This site poses a problem of mixed chemistry: a nonpolar patch of phenylalanine, leucine and alanine lies on helices studded with glutamate and aspartate. A binder has to cover the patch without stranding those acids away from water or a polar partner. The target is an Hpt domain-containing protein from Rhodobacterales, and the binder is a nanobody.

Target: MMNEQMIPGIGRIRARFLEMLPDRLNELEDFFAEMQEDSLDMEALDQSQGILHKIAGTAGTLGLQELGDMARTCENNIVGLMKNGTPDLEQVFIDLGRFFAIAEEALEDWPVAQAKYA

Starting nanobody: QVQLVESGGGLVQAGDSLRLSCAASGRISPVDDTGWFRQALGKEREFVAVISDLTGSTYYTDSVKGRFTISRDNAKNTVYLQMNSLKPEDTAVYYCARGRRTFRTRGMDPDDAEYWGQGTQVTVSS

Computed backbone of the complex, before any changes:
Amino acid sequence: MMNEQMIPGIGRIRARFLEMLPDRLNELEDFFAEMQEDSLDMEALDQSQGILHKIAGTAGTLGLQELGDMARTCENNIVGLMKNGTPDLEQVFIDLGRFFAIAEEALEDWPVAQAKYA
Amino acid sequence: QVQLVESGGGLVQAGDSLRLSCAASGRISPVDDTGWFRQALGKEREFVAVISDLTGSTYYTDSVKGRFTISRDNAKNTVYLQMNSLKPEDTAVYYCARGRRTFRTRGMDPDDAEYWGQGTQVTVSS
């Protein structure tokens, strides 16, 4: 597994990623806040998979493998929902909840510790 | 719109337990958090506990850790606050609130709460 000492500057890139992550999570929340099975918002789903796509493509190289893997699962679920109606919205929310829990753990380990000693 | 109704308050003695309920109705967002706040006479409203609908994660203010437990019954759209080992210092009006988290602080900021209940009185006598 690659780490900060093997890729110059990766620690700075990870810190910036985590600094921006709360805004990405809030955007996802906004897109899903009023979504219901009988009133899917296709624009919101498309924007959400785009956010998750970028996270899935980036997080693993920053040592945030679990976050990246879960983002890809959520991305795939949303694409499937839009194209085929499967998985259903309930499954999309279940996996999105897992994604948010993993993201929250990453933020607790980084921004709270840095803010306390900055 | 969302409406929140608290219940379960009352007068108890130190060491007793109470369970508060916060029943939500209306068009409930699946990504909101539900929090409990309390306000003692002459004091500012303070955060007590929060639970996330989406993740199930919880957080407590330090003075209630180990004594209070927040939980959710999704089928009833109801959040509970189990309050054990009550102290006179826990005397307050307890409010539930719903709102989105910001992921920048632990707990719930009262300014981020979009909906509030009317409150339920908890009085703990010594």

Every structure and binding effect described here is computed, not measured. Numbering runs sequentially along each chain rather than following an antibody scheme. Each step makes swaps in the incumbent, the best design so far, and they carry forward only if the variant replaces it.

## Step 1: Ser29, Arg101 and Arg104

The swaps are serine 29 to asparagine, arginine 101 to tryptophan and arginine 104 to glutamate. The serine, in CDR1, hydrogen-bonds to the target's Ala33 backbone. In CDR3, the arginines form salt bridges with the target's Glu104 and Asp23 respectively, the latter also resting on Pro22.

The combination is predicted to impair binding severely, and no reliable pose emerges. Glutamate facing Asp23 could be repulsive, though no single swap can be blamed.

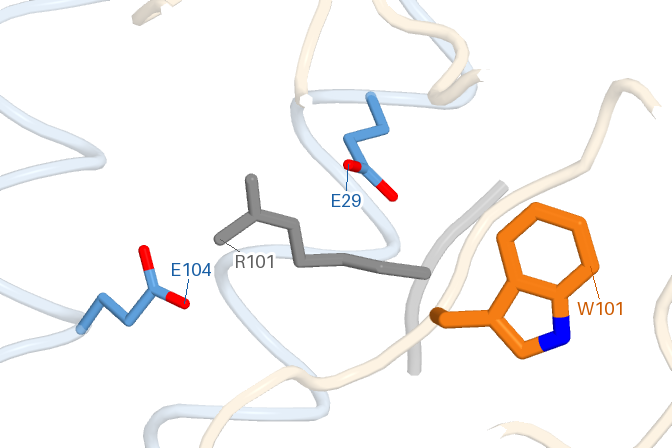
Arginine 101 to tryptophan, overlaid on the earlier pose near the target's Glu29 and Glu104, with the old side chain gray, the new one orange and target residues blue. Throughout, dashed lines are the polar contacts of just the one model drawn; a bond that most other predictions lack is treated as absent in the text.

## Step 2: Phe103

This step changes phenylalanine 103 to aspartate. The CDR3 ring lies against the target's Pro22, Leu25, Glu29 and Phe100.

The swap is predicted to be tolerated, without gain, so the incumbent stays. Aspartate finds no lasting partner, and the binder loses Arg101's salt bridge and Val31's contact with the target's Glu29. However, the binder's Arg100 and Arg104 now pair with Glu29, and Arg104 reaches the target's Phe100. This rearrangement may offset the missing ring.

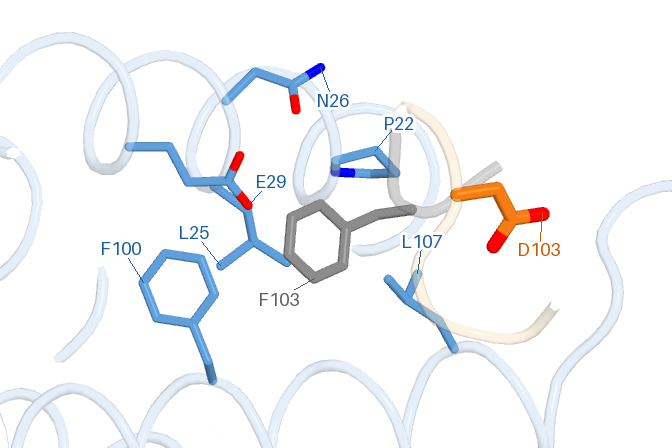
Phenylalanine 103 to aspartate, with the target's Pro22, Leu25, Glu29 and Phe100.

## Step 3: Thr55 and Arg101

Here threonine 55 to glutamate accompanies arginine 101 to lysine. The threonine, in CDR2, covers the target's Gly97, Phe100 and Ala101, while the arginine pairs with its Glu104.

The pair is predicted to be very damaging, leaving the complex without a trustworthy pose. Lysine keeps the positive charge, so suspicion leans toward the acid placed on a nonpolar patch near the target's Glu104.

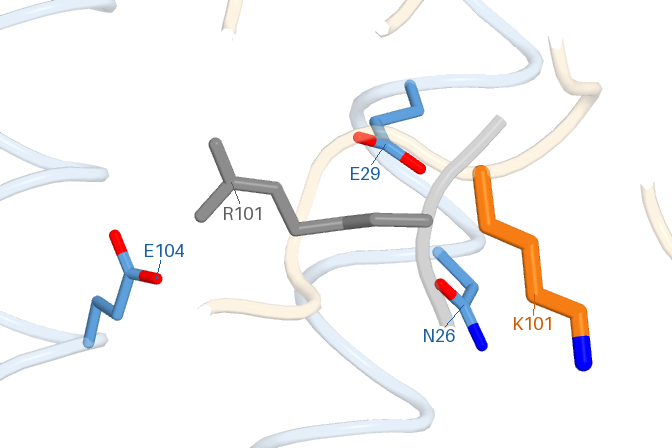
Arginine 101 to lysine, overlaid on the earlier pose beside the target's Asn26, Glu29 and Glu104.

## Step 4: Val31 and Arg104

The variant combines valine 31 to leucine with arginine 104 to tyrosine. Valine sits against the target's Glu29 and Ala33, and arginine against its Pro22 and Asp23.

These swaps are predicted to be harmful. Leucine moves to the target's Phe32 and Phe93, while tyrosine meets Pro22, Asn26 and Tyr117 and hydrogen-bonds to Asp23. CDR3 gains backbone hydrogen bonds, but the binder's Thr55 and Phe103 lose some packing. The new contacts may not repay that loss and the missing salt bridge.

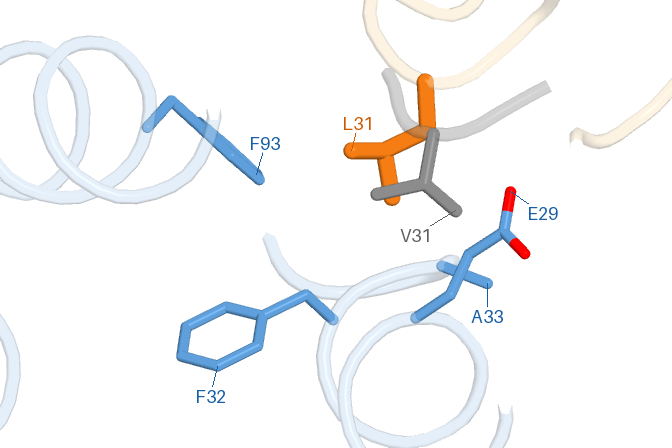
Valine 31 to leucine, among the target's Glu29, Phe32, Ala33 and Phe93.

## Step 5: Arg27 and Ser29

CDR1 receives arginine 27 to tyrosine and serine 29 to asparagine. The arginine only grazes the target's Glu34, Gln36 and Ser39, and the serine bonds to its Ala33 backbone.

Binding is predicted to be greatly impaired, and the variant cannot be placed with confidence. Asparagine may be too long for serine's hydrogen bond, or the lost positive charge may matter.

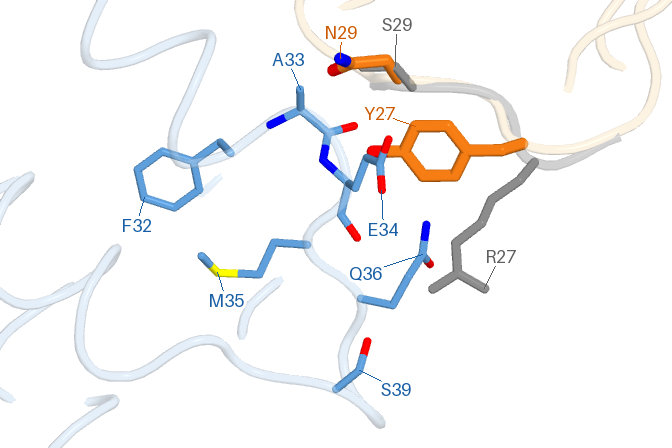
Arginine 27 to tyrosine and serine 29 to asparagine, overlaid on the earlier pose near the target's Ala33, Glu34, Gln36 and Ser39.

## Step 6: Pro30, Thr55 and Thr102

The swaps are proline 30 to tyrosine, threonine 55 to leucine and threonine 102 to glycine. Proline rests on the target's Phe93, the first threonine covers Gly97, Phe100 and Ala101, and the second brushes Pro22 and Asn26.

Together they are predicted to be highly damaging, with no dependable pose. Larger side chains might crowd the helix, and glycine might loosen CDR3.

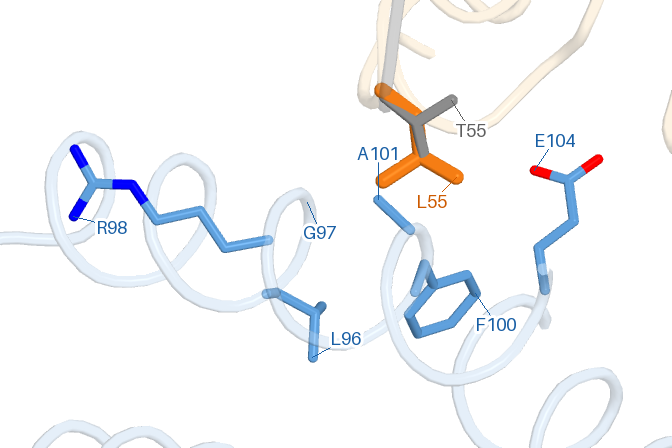
Threonine 55 to leucine, overlaid on the earlier pose by the target's Gly97, Phe100, Ala101 and Glu104.

## Step 7: Pro30 and Arg106

This step pairs proline 30 to threonine with arginine 106 to tyrosine. The proline contacts the target's Phe93, and the CDR3 arginine forms a salt bridge with its Glu108.

The variant is predicted to impair binding sharply. No convincing pose remains, so contacts cannot show which swap is responsible.

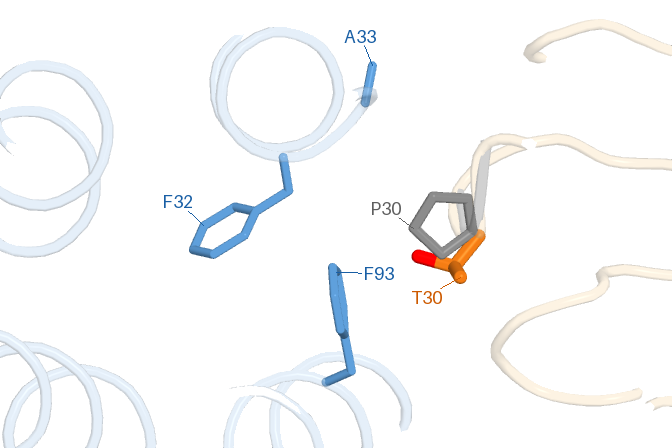
Proline 30 to threonine, overlaid on the earlier pose near the target's Phe32, Ala33 and Phe93.

## Step 8: Arg27 and Arg104

The swaps are arginine 27 to histidine and arginine 104 to serine. The former skims the target's Glu34, Gln36 and Ser39, and the latter lies on Pro22 while pairing with Asp23.

This is predicted to be very harmful, and the pose becomes uncertain. Shedding positive charge from both loops plausibly suits an acidic surface poorly.

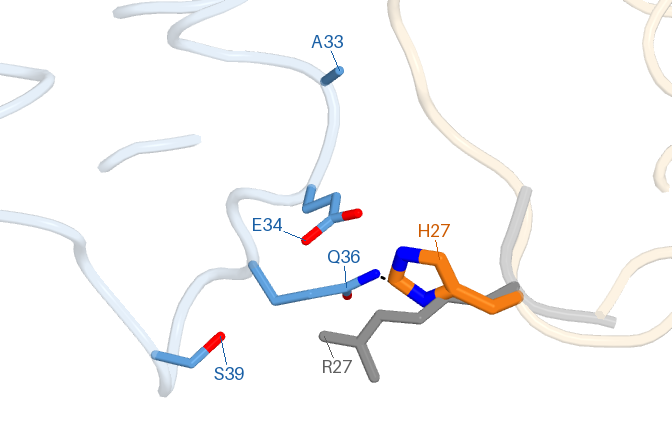
Arginine 27 to histidine, with the target's Ala33, Glu34, Gln36 and Ser39.

## Step 9: Arg106

The only swap is arginine 106 to proline, at the residue that pairs with the target's Glu108.

It is predicted to improve binding, and the variant becomes the incumbent. Proline makes no persistent contact with the target, so the interface does not explain the gain. Its ring restricts the backbone and may hold CDR3 in a useful shape, which step 7's tyrosine would not do in the same way.

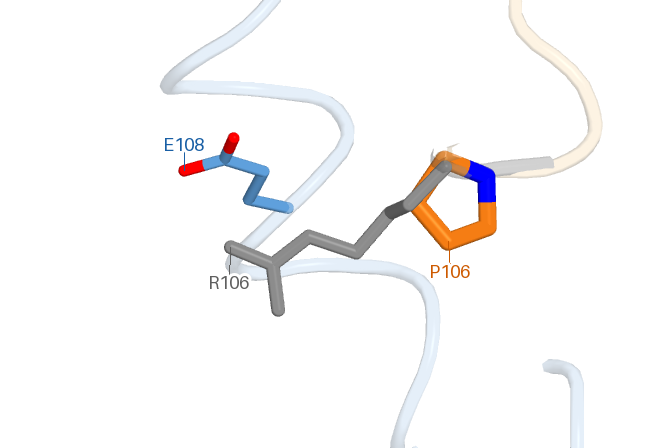
Arginine 106 to proline, with the target's Glu108.

## Step 10: Pro30 and Thr102

Now proline 30 to arginine joins threonine 102 to asparagine. The proline leans on the target's Phe93, and the threonine has only glancing contact with its Pro22 and Asn26.

The pair is predicted to be advantageous, and both swaps carry forward. Arginine keeps the Phe93 contact and adds a salt bridge to the target's Glu90, while asparagine hydrogen-bonds to its Asn26. The binder's Arg27 now engages the target's Asp38 and Ser39, and the backbone of its Ile28 bonds to the target's Gln36. Arginine's hydrocarbon stem and charged tip seem suited to a ring beside an acid, although either swap could supply the gain.

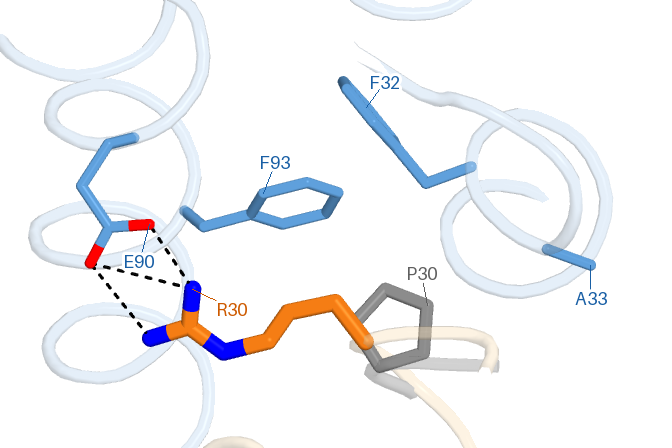
Proline 30 to arginine, with the target's Phe32, Ala33, Glu90 and Phe93.

## Step 11: Met108

This step changes methionine 108 to phenylalanine, at a binder position with no regular target contact.

The swap is predicted to be harmless but no better, and it is not kept. The ring merely brushes the target's Tyr117, probably too lightly to matter.

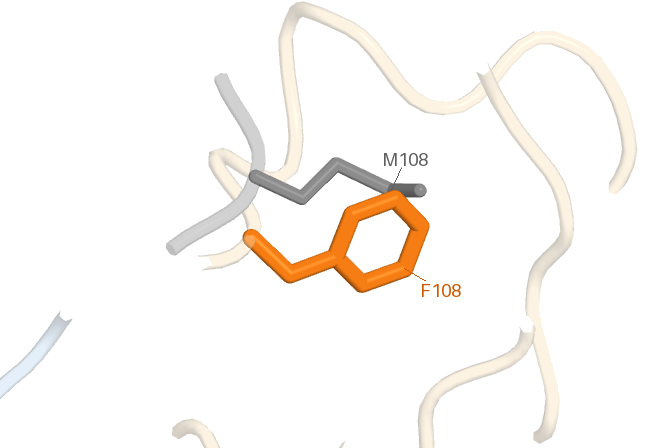
Methionine 108 to phenylalanine, with no target residue near enough to draw.

## Step 12: Arg27

The swap is arginine 27 to asparagine. In the incumbent, this arginine lies against the target's Gln36, forms a salt bridge with Asp38 and hydrogen-bonds to Ser39.

The change is predicted to impair binding. Asparagine holds none of these partners, and the pose shifts. Despite new contacts elsewhere, the binder loses the hydrogen bonds of Ile28 and Ser29 and the salt bridge of Arg30. Arginine's reach and charge appear to anchor CDR1 as a whole.

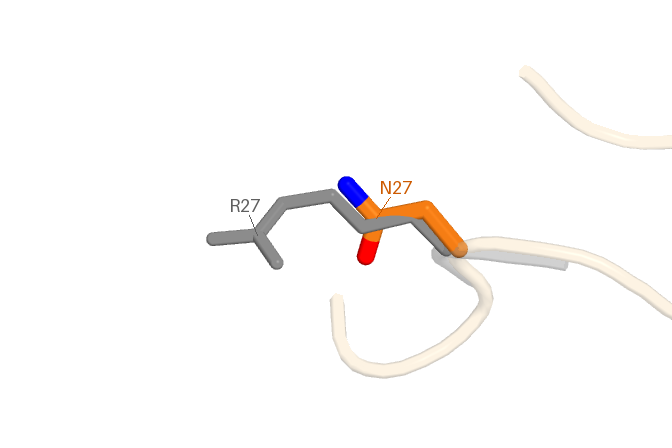
Arginine 27 to asparagine, with the old binder overlaid on the new pose and no target residue within drawing range.

## Step 13: Ile28, Arg101 and Arg104

The swaps are isoleucine 28 to valine, arginine 101 to tyrosine and arginine 104 to tyrosine. Isoleucine's backbone bonds to the target's Gln36. The first arginine engages the target's Glu29 and Glu104, and the second its Glu19 backbone, Pro22 and Asp23.

The set is predicted to be severely damaging. In a shifted pose, valine scarcely reaches Gln36, and CDR2 loses packing on the target's Leu96 and Ala101. The tyrosines make hydrogen bonds to Glu29, through the binder's backbone, and to Asp23, but neutral rings cannot form salt bridges, which may contribute.

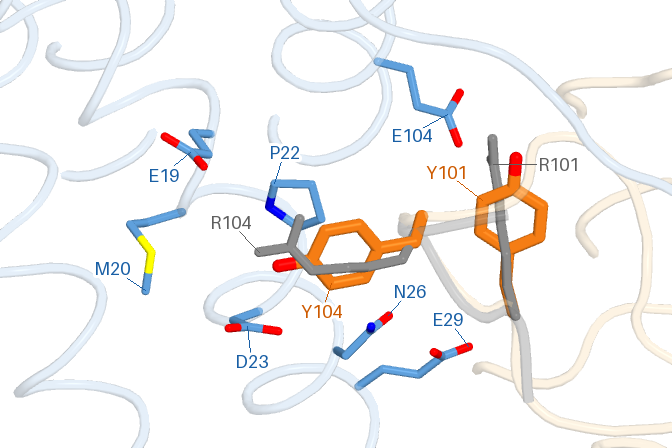
Arginine 104 to tyrosine and arginine 101 to tyrosine, with the target's Pro22, Asp23, Glu29 and Glu104.

## Step 14: Thr55, Met108 and Asp109

This variant combines threonine 55 to serine, methionine 108 to phenylalanine and aspartate 109 to serine. Only the threonine has steady partners, the target's Gly97, Phe100 and Ala101.

The combination is predicted to be helpful, and it enters the incumbent. The binder's Ser55 retains Phe100 and Ala101 and hydrogen-bonds to the target's Glu104, while the other new residues stay out of contact. The binder's Val31 leaves the target's Phe93, and its Asp33 no longer sits close to the target's like-charged Glu29. Since Phe108 alone was neutral, the new hydrogen bond and reduced negative charge are likelier causes.

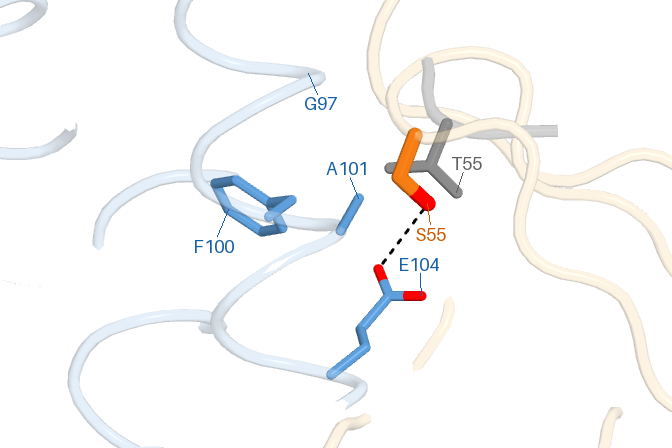
Threonine 55 to serine, beside the target's Gly97, Phe100, Ala101 and Glu104.

## Step 15: Arg30 and Phe103

The swaps are arginine 30 to phenylalanine and phenylalanine 103 to serine. The arginine spans the target's Glu90 and Phe93, and the ring nestles among its Pro22, Leu25, Asn26, Glu29, Phe100 and Glu104.

They are predicted to be very harmful, and no credible pose is found. Both a salt bridge and broad packing are at stake, but step 2 warns against blaming the lost ring alone.

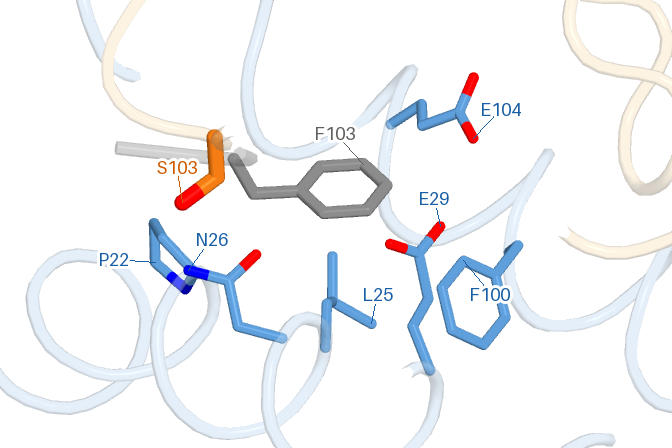
Phenylalanine 103 to serine, overlaid on the earlier pose among the target's Pro22, Leu25, Asn26 and Phe100.

## Step 16: Val31

This step changes valine 31 to asparagine. The valine fits against the target's Glu29, Phe32 and Ala33.

The swap is predicted to be damaging. Asparagine trades that packing for a hydrogen bond to the target's Glu29 backbone, and the binder's Arg27 loses Gln36, Asp38 and Ser39 on the target. A compact nonpolar group here probably helps seat CDR1.

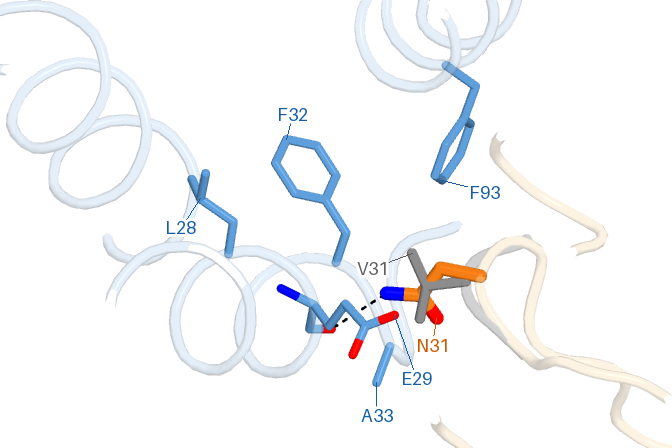
Valine 31 to asparagine, with the target's Glu29, Phe32, Ala33 and Phe93.

## Step 17: Arg101

The swap is arginine 101 to tyrosine, at a residue paired with the target's Glu104.

It is predicted to be tolerated, with no real change, so the incumbent stands. Tyrosine lies against the target's Lys116 instead. The salt bridge seems replaceable, perhaps because CDR2 also serves Glu104, which suggests that step 13's decline involves its other swaps.

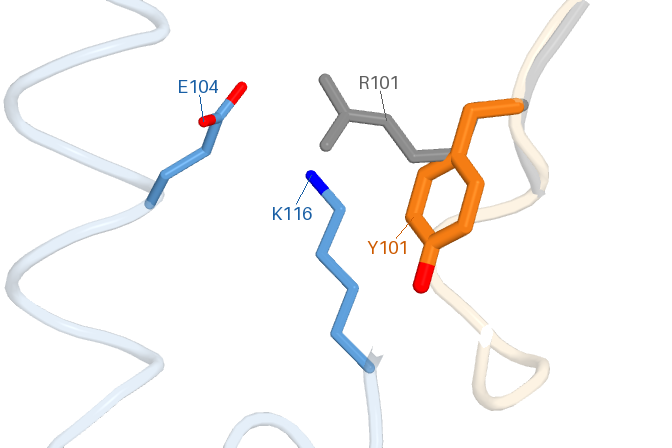
Arginine 101 to tyrosine, with the target's Glu104 and Lys116.

## Step 18: Val31 and Ser52

Here valine 31 to threonine accompanies serine 52 to asparagine. The valine contacts the target's Glu29, Phe32 and Ala33, while the CDR2 serine has no stable partner.

The pair is predicted to impair binding. Threonine keeps only Phe32, and asparagine makes no lasting contact. The binder's Ser55 gains the target's Gly97, but its Arg27 again comes loose. The echo of step 16 suggests that polarity at position 31 is the problem, though the swaps are not separated.

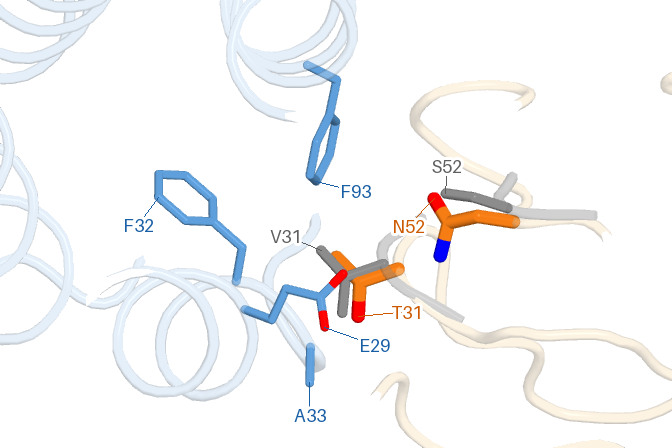
Valine 31 to threonine and serine 52 to asparagine, with the target's Glu29, Phe32, Ala33 and Phe93.

## What the predictions favor

The best design is the variant from step 14: QVQLVESGGGLVQAGDSLRLSCAASGRISRVDDTGWFRQALGKEREFVAVISDLSGSTYYTDSVKGRFTISRDNAKNTVYLQMNSLKPEDTAVYYCARGRRNFRTPGFSPDDAEYWGQGTQVTVSS

It carries proline 30 to arginine, threonine 55 to serine, threonine 102 to asparagine, arginine 106 to proline, methionine 108 to phenylalanine and aspartate 109 to serine. It is predicted to improve binding greatly over the start, with a confidently modelled interface.

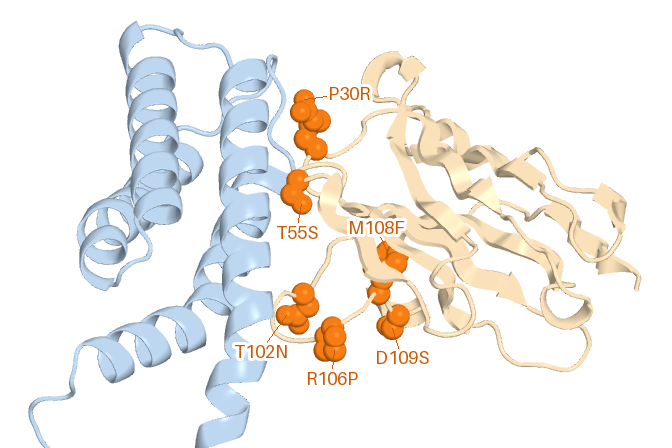
The final complex, with the target pale blue, the binder pale orange and side chains that differ from the start as orange spheres.

The predictions favor long, positive side chains at the acidic rim: binder Arg27 at the target's Asp38, Arg30 at Glu90 and Arg104 at Asp23. Arg27 has the clearest support, while Arg100, paired with the target's Asp30, is untested. On the nonpolar patch, they favor compact Val31 against the target's Phe32 and Ala33. The binder's Leu54 and Phe103 cover the target's Phe100, although the leucine is never varied and the ring proves replaceable in the starting design.

Small polar side chains complete the modelled interface: binder Ser29 at the target's Ala33 backbone, Ser55 and Ser57 at Glu104, and Asn102 at Asn26. Proline is favored at binder position 106, and positions 101 and 108 allow some latitude. The predictions argue against shortening Arg27 or making position 31 polar and, less directly, against removing Arg104, replacing Ser29 with asparagine, or putting bulk or negative charge at position 55.